The target is the CopG domain protein DNA-binding domain protein from Vulcanisaeta.

Target sequence: MSSSSSGSEESGEKKTVTIRGLNTDIYDRVSRLARETGTTIGEIVNEALRRYITTLENISKAIDNMIRAGDVVVISGVSSLTVTRADLETLDKPVVFKDMDELIFADDVNNDIIKSKVARIVNVNTVYVPKSVSTLLIASKSELVKKIVPR

Starting minibinder sequence: SWLRRRRRRAERRIESLSPEAQEAFEDRALEAILSGRQALSQFIARMFELADNPEKAREFEREVRRRQ

In silico complex, binder last:
């Protein structure tokens, strides 16, 4: 079977050295889609990126609306910020963290306070997440975040 | 919008990279797309970083060259 566990084009061996870091099954599916639609892998990539940029614009508009309505507090303009549970509890409204190099949630922060007090994390290079907080929860609130680092 | 303009600047920066670096960049984009929305968000942030910081683009070129 041509697509068996040895589906490498070079000798039927599995391509464990692909530069894309993907298993060959997934890469083959995208390549097949490109052939079937008369497009290239590059075109599929460009369309996916374009659709994501449109989504970011919609999120940006939603944030602007919340700011105008007075529904959130925006924290920005600092390169590094450490946020404690007390910091979040003291604020009357959920927070948008934006335009930072580092955002560090302290060890006393948990999932519940993240859910209630963190509205969005936008354009932050690195977010450090304590063990008490789910990285998926942080990711669900994050846009344009380069790294989410558990600690 | 400014995000579309920022994307276009990033495309021009990527097009100015060596062919090998363009291929590496596209491969990382494909991996991010197939890995999910979080990975794609992180990749776009990195793309903008390369576009905005010529030194980061040069570092990327050096990294690609070392791996060859």
């Amino acid at each position: 079977m041509s697509s068996s566990s040895s589906g490498s084009e070079e000798s039927g061996e599995k391509k464990t050295v692909t530069i894309r870091g993907l298993n060959t099954d997934i890469y083959d599916r995208v390549s097949r889609l490109a052939r079937e639609t008369g497009t290239t892998i590059g075109e599929i990539v460009n369309e996916a990126l374009r659709r994501y940029i449109t989504t970011l614009e919609n999120i940006s508009k939603a944030i602007d609306n919340m700011i105008r309505a007075g529904d959130v507090v925006v924290i920005s303009g600092v390169s590094s910020l450490t946020v404690t549970r007390a910091d979040l509890e003291t604020l009357d409204k959920p927070v948008v963290f934006k335009d930072m190099d580092e955002l560090i949630f302290a060890d006393d922060v948990n999932n519940d306070i993240i859910k209630s007090k963190v509205a969005r994390i936008v354009n932050v290079n690195t977010v450090y997440v304590p063990k008490s907080v789910s990285t998926l929860l942080i990711a669900s609130k994050s846009e344009l975040v380069k790294k989410i680092v558990p600690r | 919008s400014w995000l579309r303009r920022r994307r276009r600047r990033a495309e021009r920066r990527i097009e100015s990279l060596s062919p090998e670096a363009q291929e590496a960049f596209e491969d990382r984009a494909l991996e991010a797309i197939l890995s999910g929305r979080q990975a794609l968000s992180q990749f776009i942030a990195r793309m903008f970083e390369l576009a905005d910081n010529p030194e980061k683009a040069r570092e990327f070129e050096r990294e690609v060259r070392r791996r060859q």

Every structure described here is a computed model of the binder with its target, and every binding outcome is a prediction drawn from those models, not a measurement.

## Candidate 1: positions 27 and 31

Mutating the binder from D to S at position 27 and E to R at position 31 is predicted to weaken binding. Helix 2 loses two negative charges and gains a positive one. Neither this candidate nor the starting design can be placed reliably on the target, so contacts cannot explain the difference. The starting sequence remains the working design.

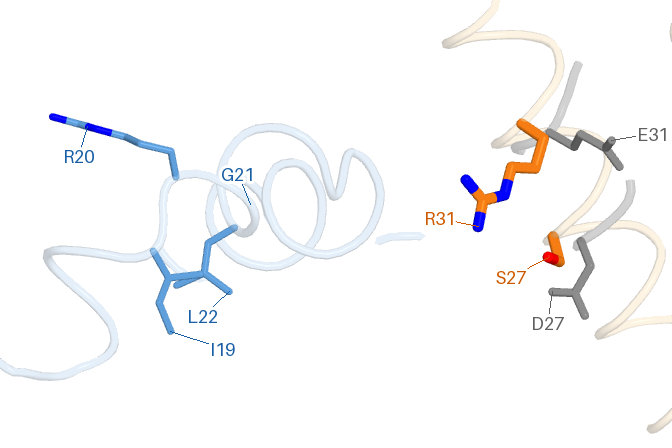
D to S at position 27 and E to R at position 31, with old side chains in gray, new ones in orange, and target I19, R20, G21 and L22 in blue. In every panel, a dashed line is a polar contact in that particular model; the discussion ignores those that don't recur across predictions.

## Candidate 2: positions 30 and 40

With L to W at position 30 and L to Y at position 40, the design is predicted to bind worse. Leucines in helices 2 and 3 become larger aromatics, but the extra surface brings no well-defined binding mode.

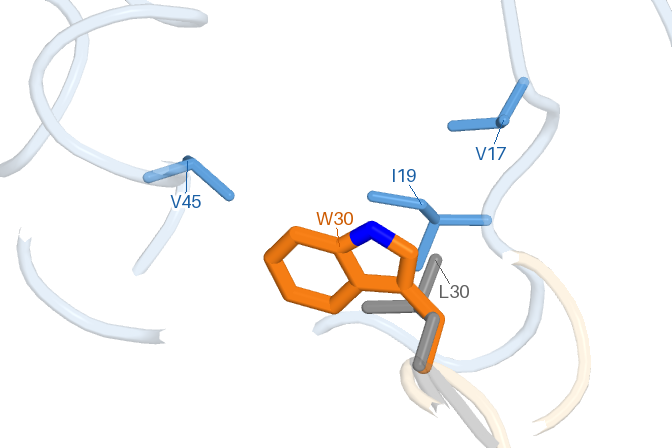
L to W at position 30 near target V17, I19 and V45, with the old binder overlaid on the new pose.

## Candidate 3: positions 3 and 37

L to S at position 3 and R to V at position 37 are together predicted to weaken binding. Helix 1 gives up a hydrophobic side chain and helix 3 a charged one, while the binder's placement stays uncertain.

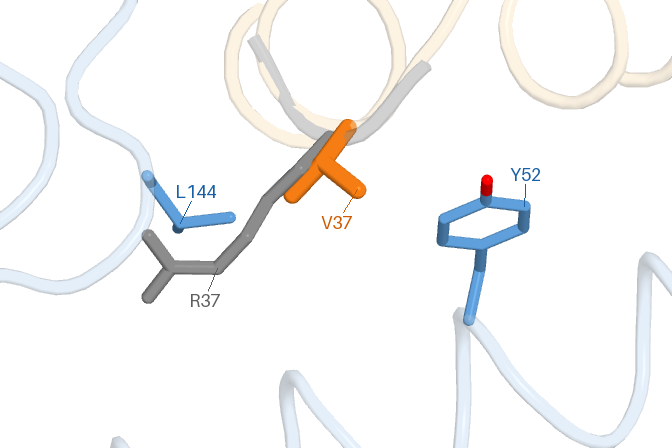
R to V at position 37 beside target Y52 and L144, with the old binder superimposed on the new pose.

## Candidate 4: positions 27 and 46

D to R at position 27 plus R to M at position 46 leaves predicted binding about the same. Reversing a charge on helix 2 and removing one from helix 3 does not settle where the binder sits, and the working design is unchanged.

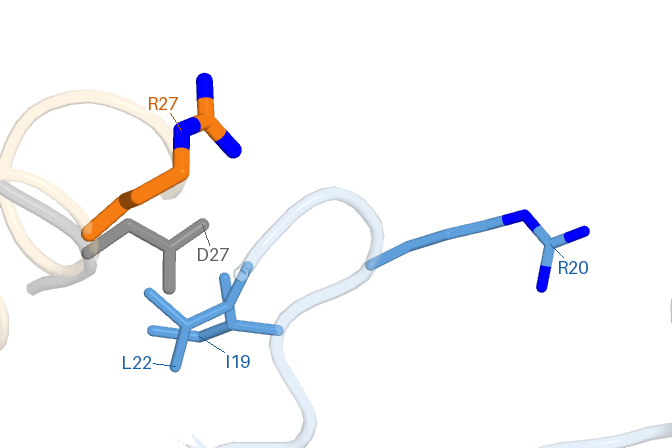
D to R at position 27, shown with target I19, R20 and L22.

## Candidate 5: positions 40 and 41

This candidate carries L to A at position 40 and S to I at position 41, and is predicted to bind worse. Hydrophobic bulk shifts one step along helix 3, and a hydroxyl disappears. Without a dependable complex, the cause remains open.

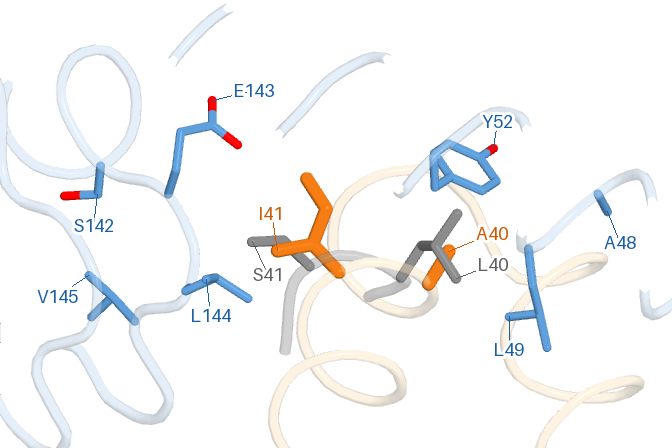
L to A at position 40 and S to I at position 41, among target residues including L49, Y52 and L144.

## Candidate 6: positions 37 and 42

Combining R to L at position 37 with Q to Y at position 42 is predicted to weaken binding. Both mutations make helix 3 more hydrophobic, yet the binder still finds no clear docking site.

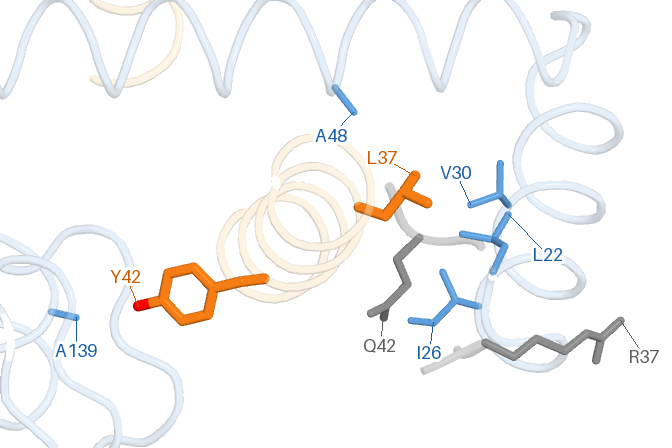
R to L at position 37 and Q to Y at position 42 with target L22, I26, V30, A48 and A139, the old binder overlaid on the new pose.

## Candidate 7: positions 37 and 43

After R to M at position 37 and F to L at position 43, the design is predicted to bind worse. On helix 3, methionine keeps much of arginine's reach without its charge, and leucine replaces an aromatic ring. The model is too uncertain to say which matters.

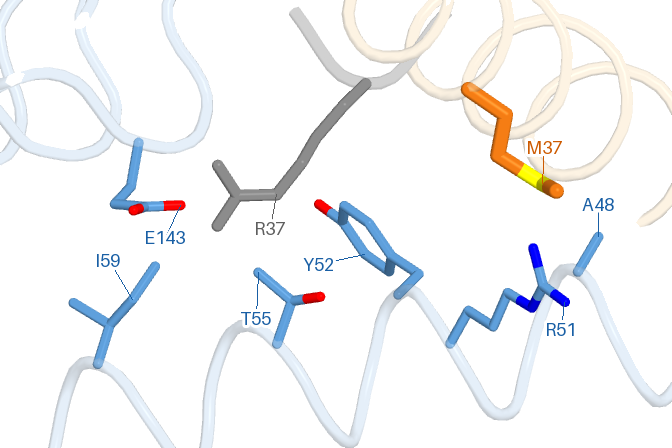
R to M at position 37, near target residues including R51, Y52 and E143.

## Candidate 8: positions 33 and 46

I to F at position 33, paired with R to F at position 46, is predicted to weaken binding. The new rings on helices 2 and 3 produce no convincing fit, leaving no trustworthy contacts to interpret.

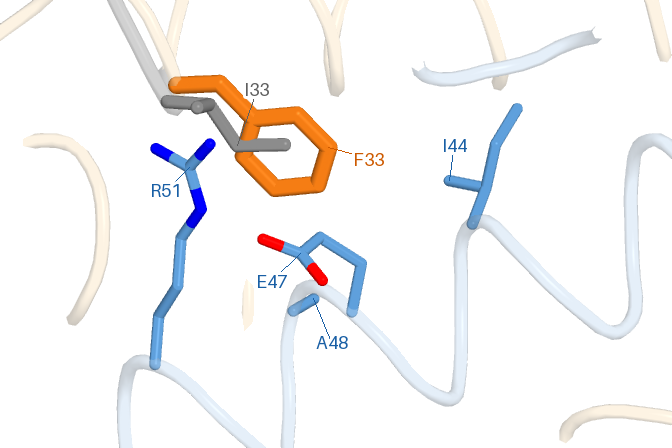
I to F at position 33 near target I44, E47, A48 and R51, with the old binder laid over the new pose.

## Candidate 9: positions 44 and 45

A design with I to Y at position 44 and A to W at position 45 is predicted to bind worse. Neighboring side chains on helix 3 both grow, but the binder's location remains unresolved. The working design is still the starting sequence.

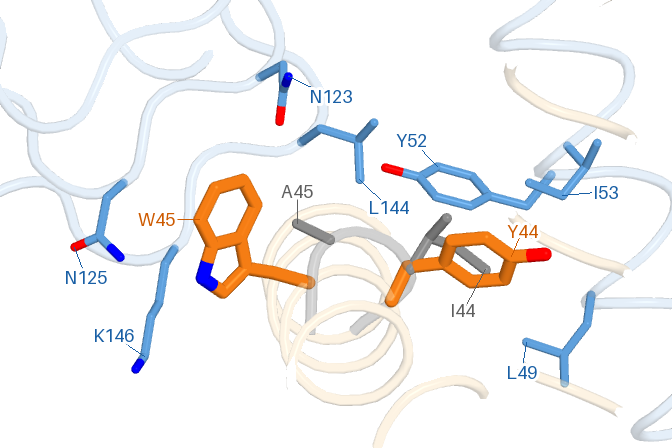
I to Y at position 44 and A to W at position 45, with target residues including Y52, L144 and K146.

## Candidate 10: positions 7 and 40

R to L at position 7 and L to F at position 40 are predicted to strengthen binding. The binder now takes up a defined position. Its L7, on helix 1, rests against target I53, while its F40, on helix 3, nestles against target A48, L49 and Y52.

This helical stretch of the target offers a largely hydrophobic surface, which plausibly suits leucine better than arginine and gives a phenyl ring plenty to cover. Tyrosine at position 40 brought no such gain in candidate 2, perhaps because of its hydroxyl or its accompanying mutation. Neither new mutation is tested alone, and both enter the working design.

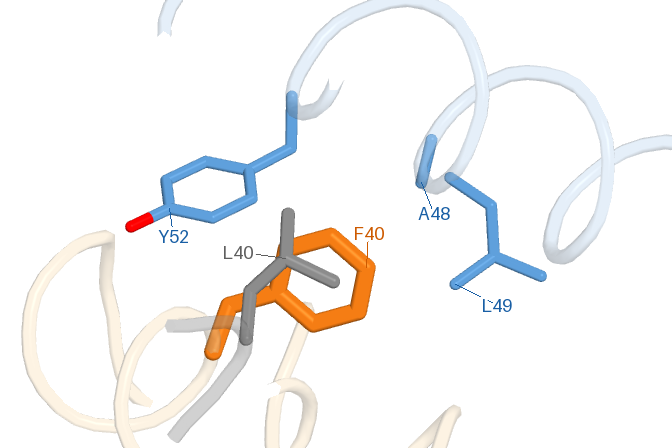
L to F at position 40, beside target A48, L49 and Y52.

## Candidate 11: positions 45 and 48

With A to L at position 45 and F to L at position 48, the design is predicted to bind far worse. In the working design, binder A45 lies against target L144, V145 and K146, and binder F48 also touches target L144. Changing these helix 3 residues costs the binder its defined placement. Leucine may be too large for the first site, a poor substitute for the ring at the second, or both.

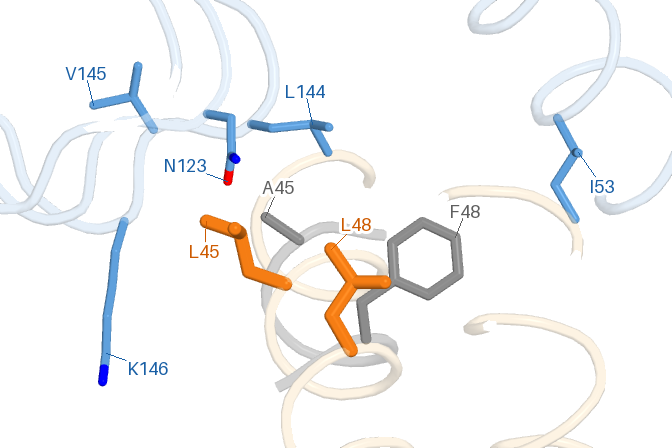
A to L at position 45 and F to L at position 48, with target I53, N123, L144, V145 and K146.

## Candidate 12: positions 27 and 45

D to Y at position 27 together with A to W at position 45 is predicted to weaken binding sharply. Beforehand, binder D27 touches target L22, and binder A45 meets the target loop from L144 to K146. Afterward, no reliable complex forms. Tryptophan could crowd a loop that alanine approaches closely, though the loss of aspartate may also contribute.

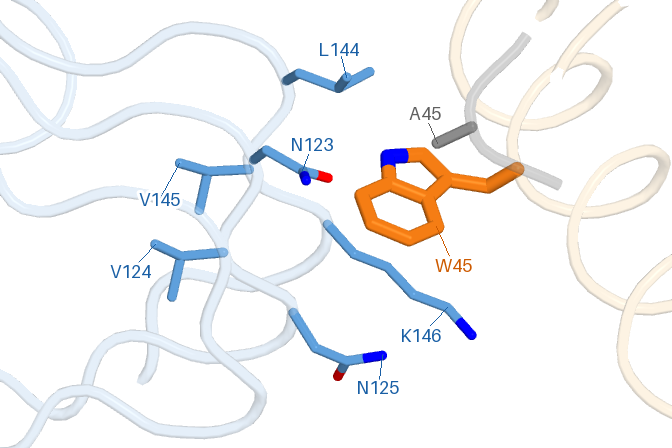
A to W at position 45, with target N123 to N125 and L144 to K146.

## Candidate 13: positions 11 and 37

Carrying E to F at position 11 and R to M at position 37, this candidate is predicted to bind much worse. Binder E11, on helix 1, has no consistent target partner, whereas binder R37 forms a salt bridge with target E143. Neutral methionine cannot replace that pairing, which is a plausible reason the docking becomes uncertain, although an effect of the new phenylalanine cannot be excluded.

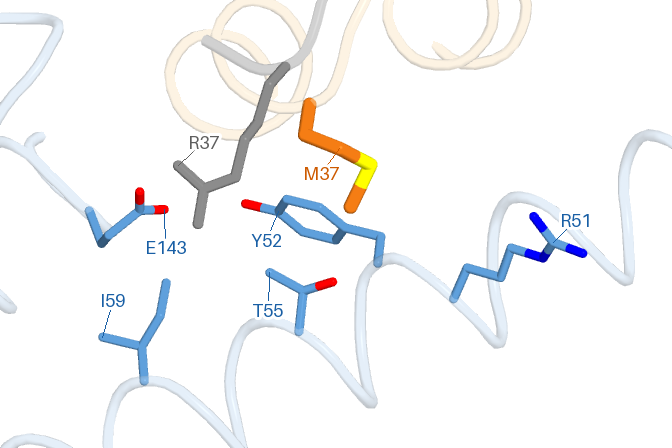
R to M at position 37, alongside target R51, Y52, T55, I59 and E143.

## Candidate 14: positions 16 and 51

S to Q at position 16 with A to G at position 51 is predicted to strengthen binding. These sites, on helices 1 and 3, make no lasting contact with the target before or after. New contacts appear elsewhere, between binder E23 and target R20 and between binder F48 and target I53. The helices may be settling a little differently, but that is an inference. Both mutations join the working design.

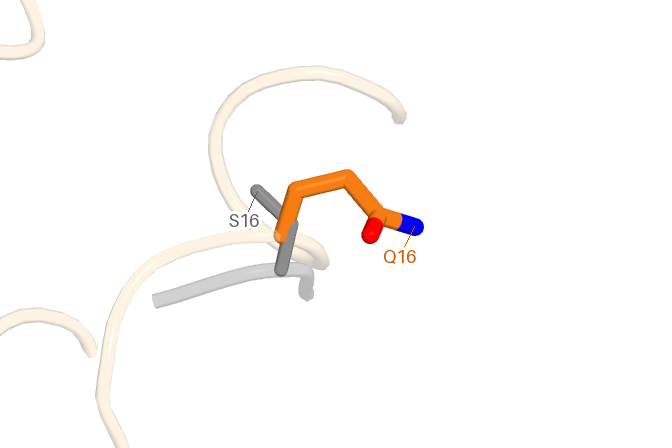
S to Q at position 16, with no target residue near enough to draw.

## Candidate 15: position 25

The single mutation F to M at position 25 gives a design that is predicted to bind better. Neither side chain engages the target consistently from this spot on helix 2, and binder Q38 loses its hydrogen bond to the backbone of target A139. The contacts do not explain the gain, but this becomes the working design.

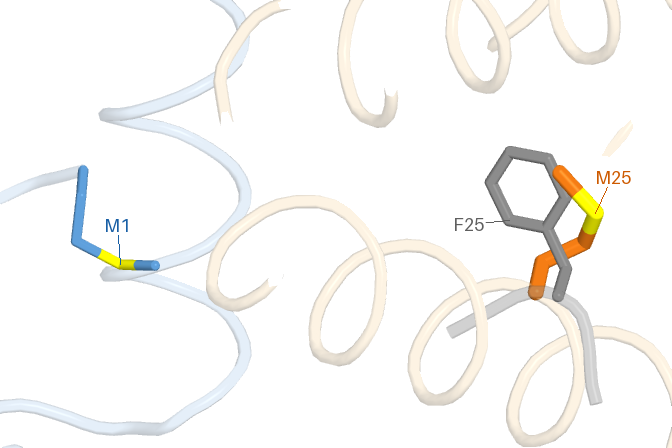
F to M at position 25, shown with target M1.

## Candidate 16: positions 25 and 44

M to F at position 25 and I to T at position 44 are predicted to strengthen binding. The restored binder F25 still has no regular target partner. Binder I44 touched target L49, Y52 and L144, and the smaller threonine keeps Y52 and L144. Meanwhile, binder L7 moves from target I53 to L49, and binder L3 picks up target I53.

Because position 25 reverts, this candidate differs from candidate 14 only by the threonine, which isolates it as the source of the predicted gain over that design. A smaller residue here may let helix 1 settle differently against the hydrophobic surface. This is the new working design.

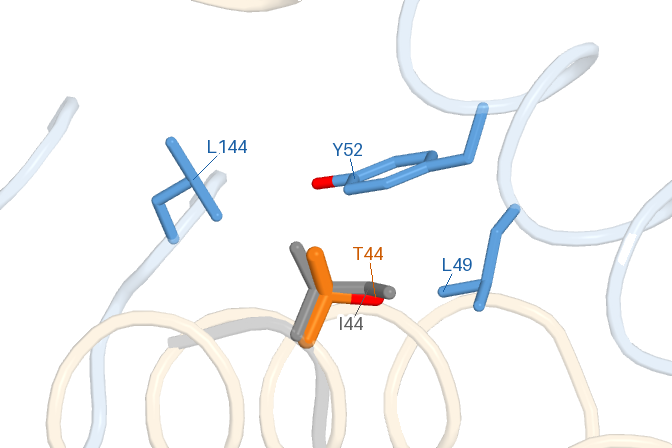
I to T at position 44, next to target L49, Y52 and L144.

## Candidate 17: positions 44 and 45

With T to W at position 44 and A to Y at position 45, the design is predicted to bind far worse. It still docks, with binder W44 against target L49, Y52 and I53, and binder Y45 against target V124, N125, L144 and K146. Binder Q42 and F48 even gain contacts with target K146 and L56, respectively.

However, binder L7 shifts from target L49 back to I53, binder R4 loses its hydrogen bond to target T54, and binder A29 leaves target V45. The large rings may be wedging the other helices out of place, so new local contacts need not mean a better overall fit.

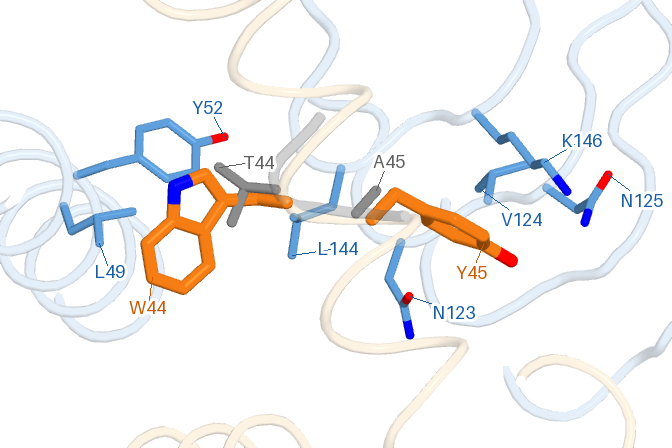
T to W at position 44 and A to Y at position 45, among target residues including L49, Y52, L144 and K146.

## Candidate 18: positions 30 and 44

L to P at position 30 plus T to D at position 44 is predicted to weaken binding greatly. In the working design, binder L30 meets target I41, and binder T44 meets target Y52 and L144. The candidate has no dependable placement. Proline may disrupt helix 2, and aspartate would put a charge against a largely nonpolar surface, so either could be responsible.

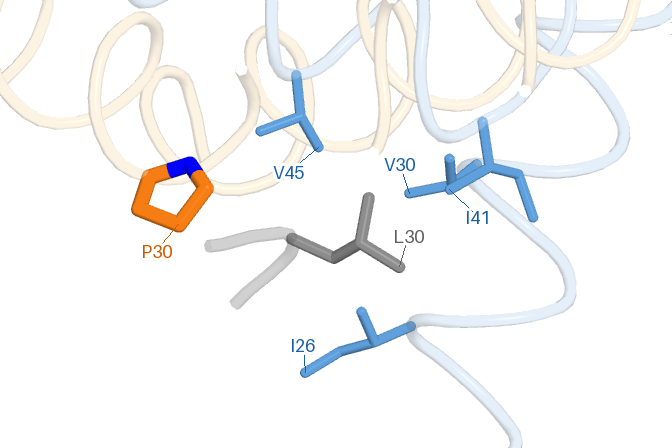
L to P at position 30 near target I26, V30, I41 and V45, with the candidate overlaid on the earlier design's pose.

## Candidate 19: positions 23 and 41

After E to M at position 23 and S to I at position 41, the design is predicted to bind much worse. Binder E23, on helix 2, no longer has a persistent contact in the working design. Binder S41, however, sits against target Y52 and hydrogen bonds to it and to the backbone of target L144. Isoleucine adds bulk and lacks the hydroxyl, which may explain why the binding mode is lost, though the paired mutations cannot be separated.

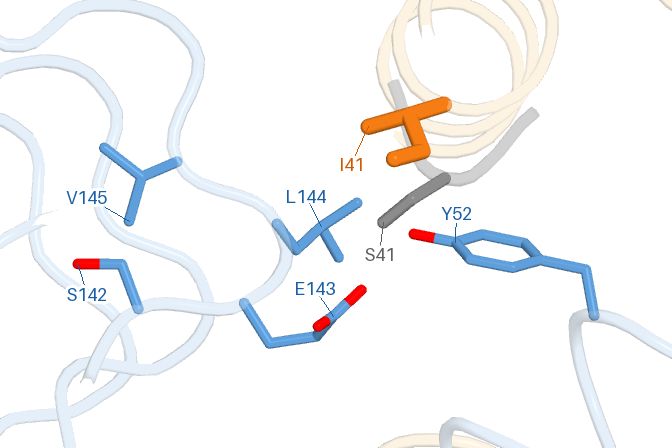
S to I at position 41, with target Y52 and S142 to V145.

## What this target wants from a binder

The best design overall is candidate 16, which has a confidently modeled interface and is predicted to bind far better than the start. It carries R to L at position 7, S to Q at position 16, L to F at position 40, I to T at position 44 and A to G at position 51.

Final sequence: SWLRRRLRRAERRIEQLSPEAQEAFEDRALEAILSGRQAFSQFTARMFELGDNPEKAREFEREVRRRQ

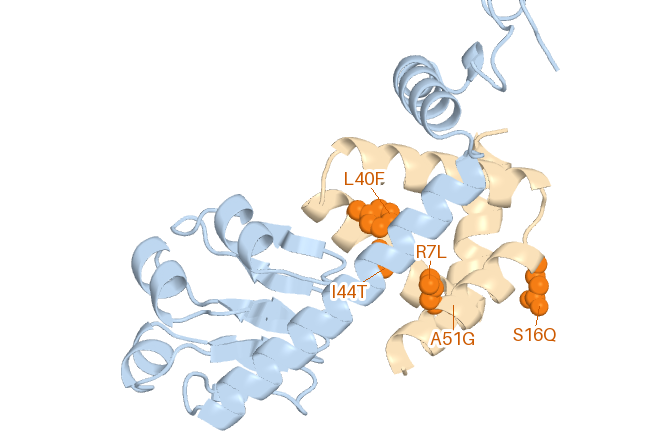
The final complex, with the target in pale blue, the binder in pale orange and side chains that differ from the start as orange spheres.

The predictions favor hydrophobic coverage of the target's helical surface around A48, L49, Y52 and I53. The binder supplies it with phenylalanines at positions 40 and 48 and leucines at positions 3 and 7. On helix 2, binder A29, L30, I33 and L34 extend that coverage toward target I41, V45, I26 and V30.

Near target Y52 and the loop from L144 to K146, the models favor small binder side chains: a hydrogen-bonding serine at position 41, threonine at 44 and alanine at 45. Complementary charges complete the modeled interface, with binder R4, D27, R37 and E49 forming salt bridges to target E57, R20, E143 and K146, respectively.

The predictions argue against bulky residues at binder positions 41 and 45, aromatics or aspartate at 44, hydrophobic replacements for R37, and proline at 30. Each of these comes from paired mutations, so the warnings are firmest where the pattern repeats, as at positions 37 and 45. Overall, the models favor a binder that covers the hydrophobic helix, stays small beside the loop and keeps its polar partners.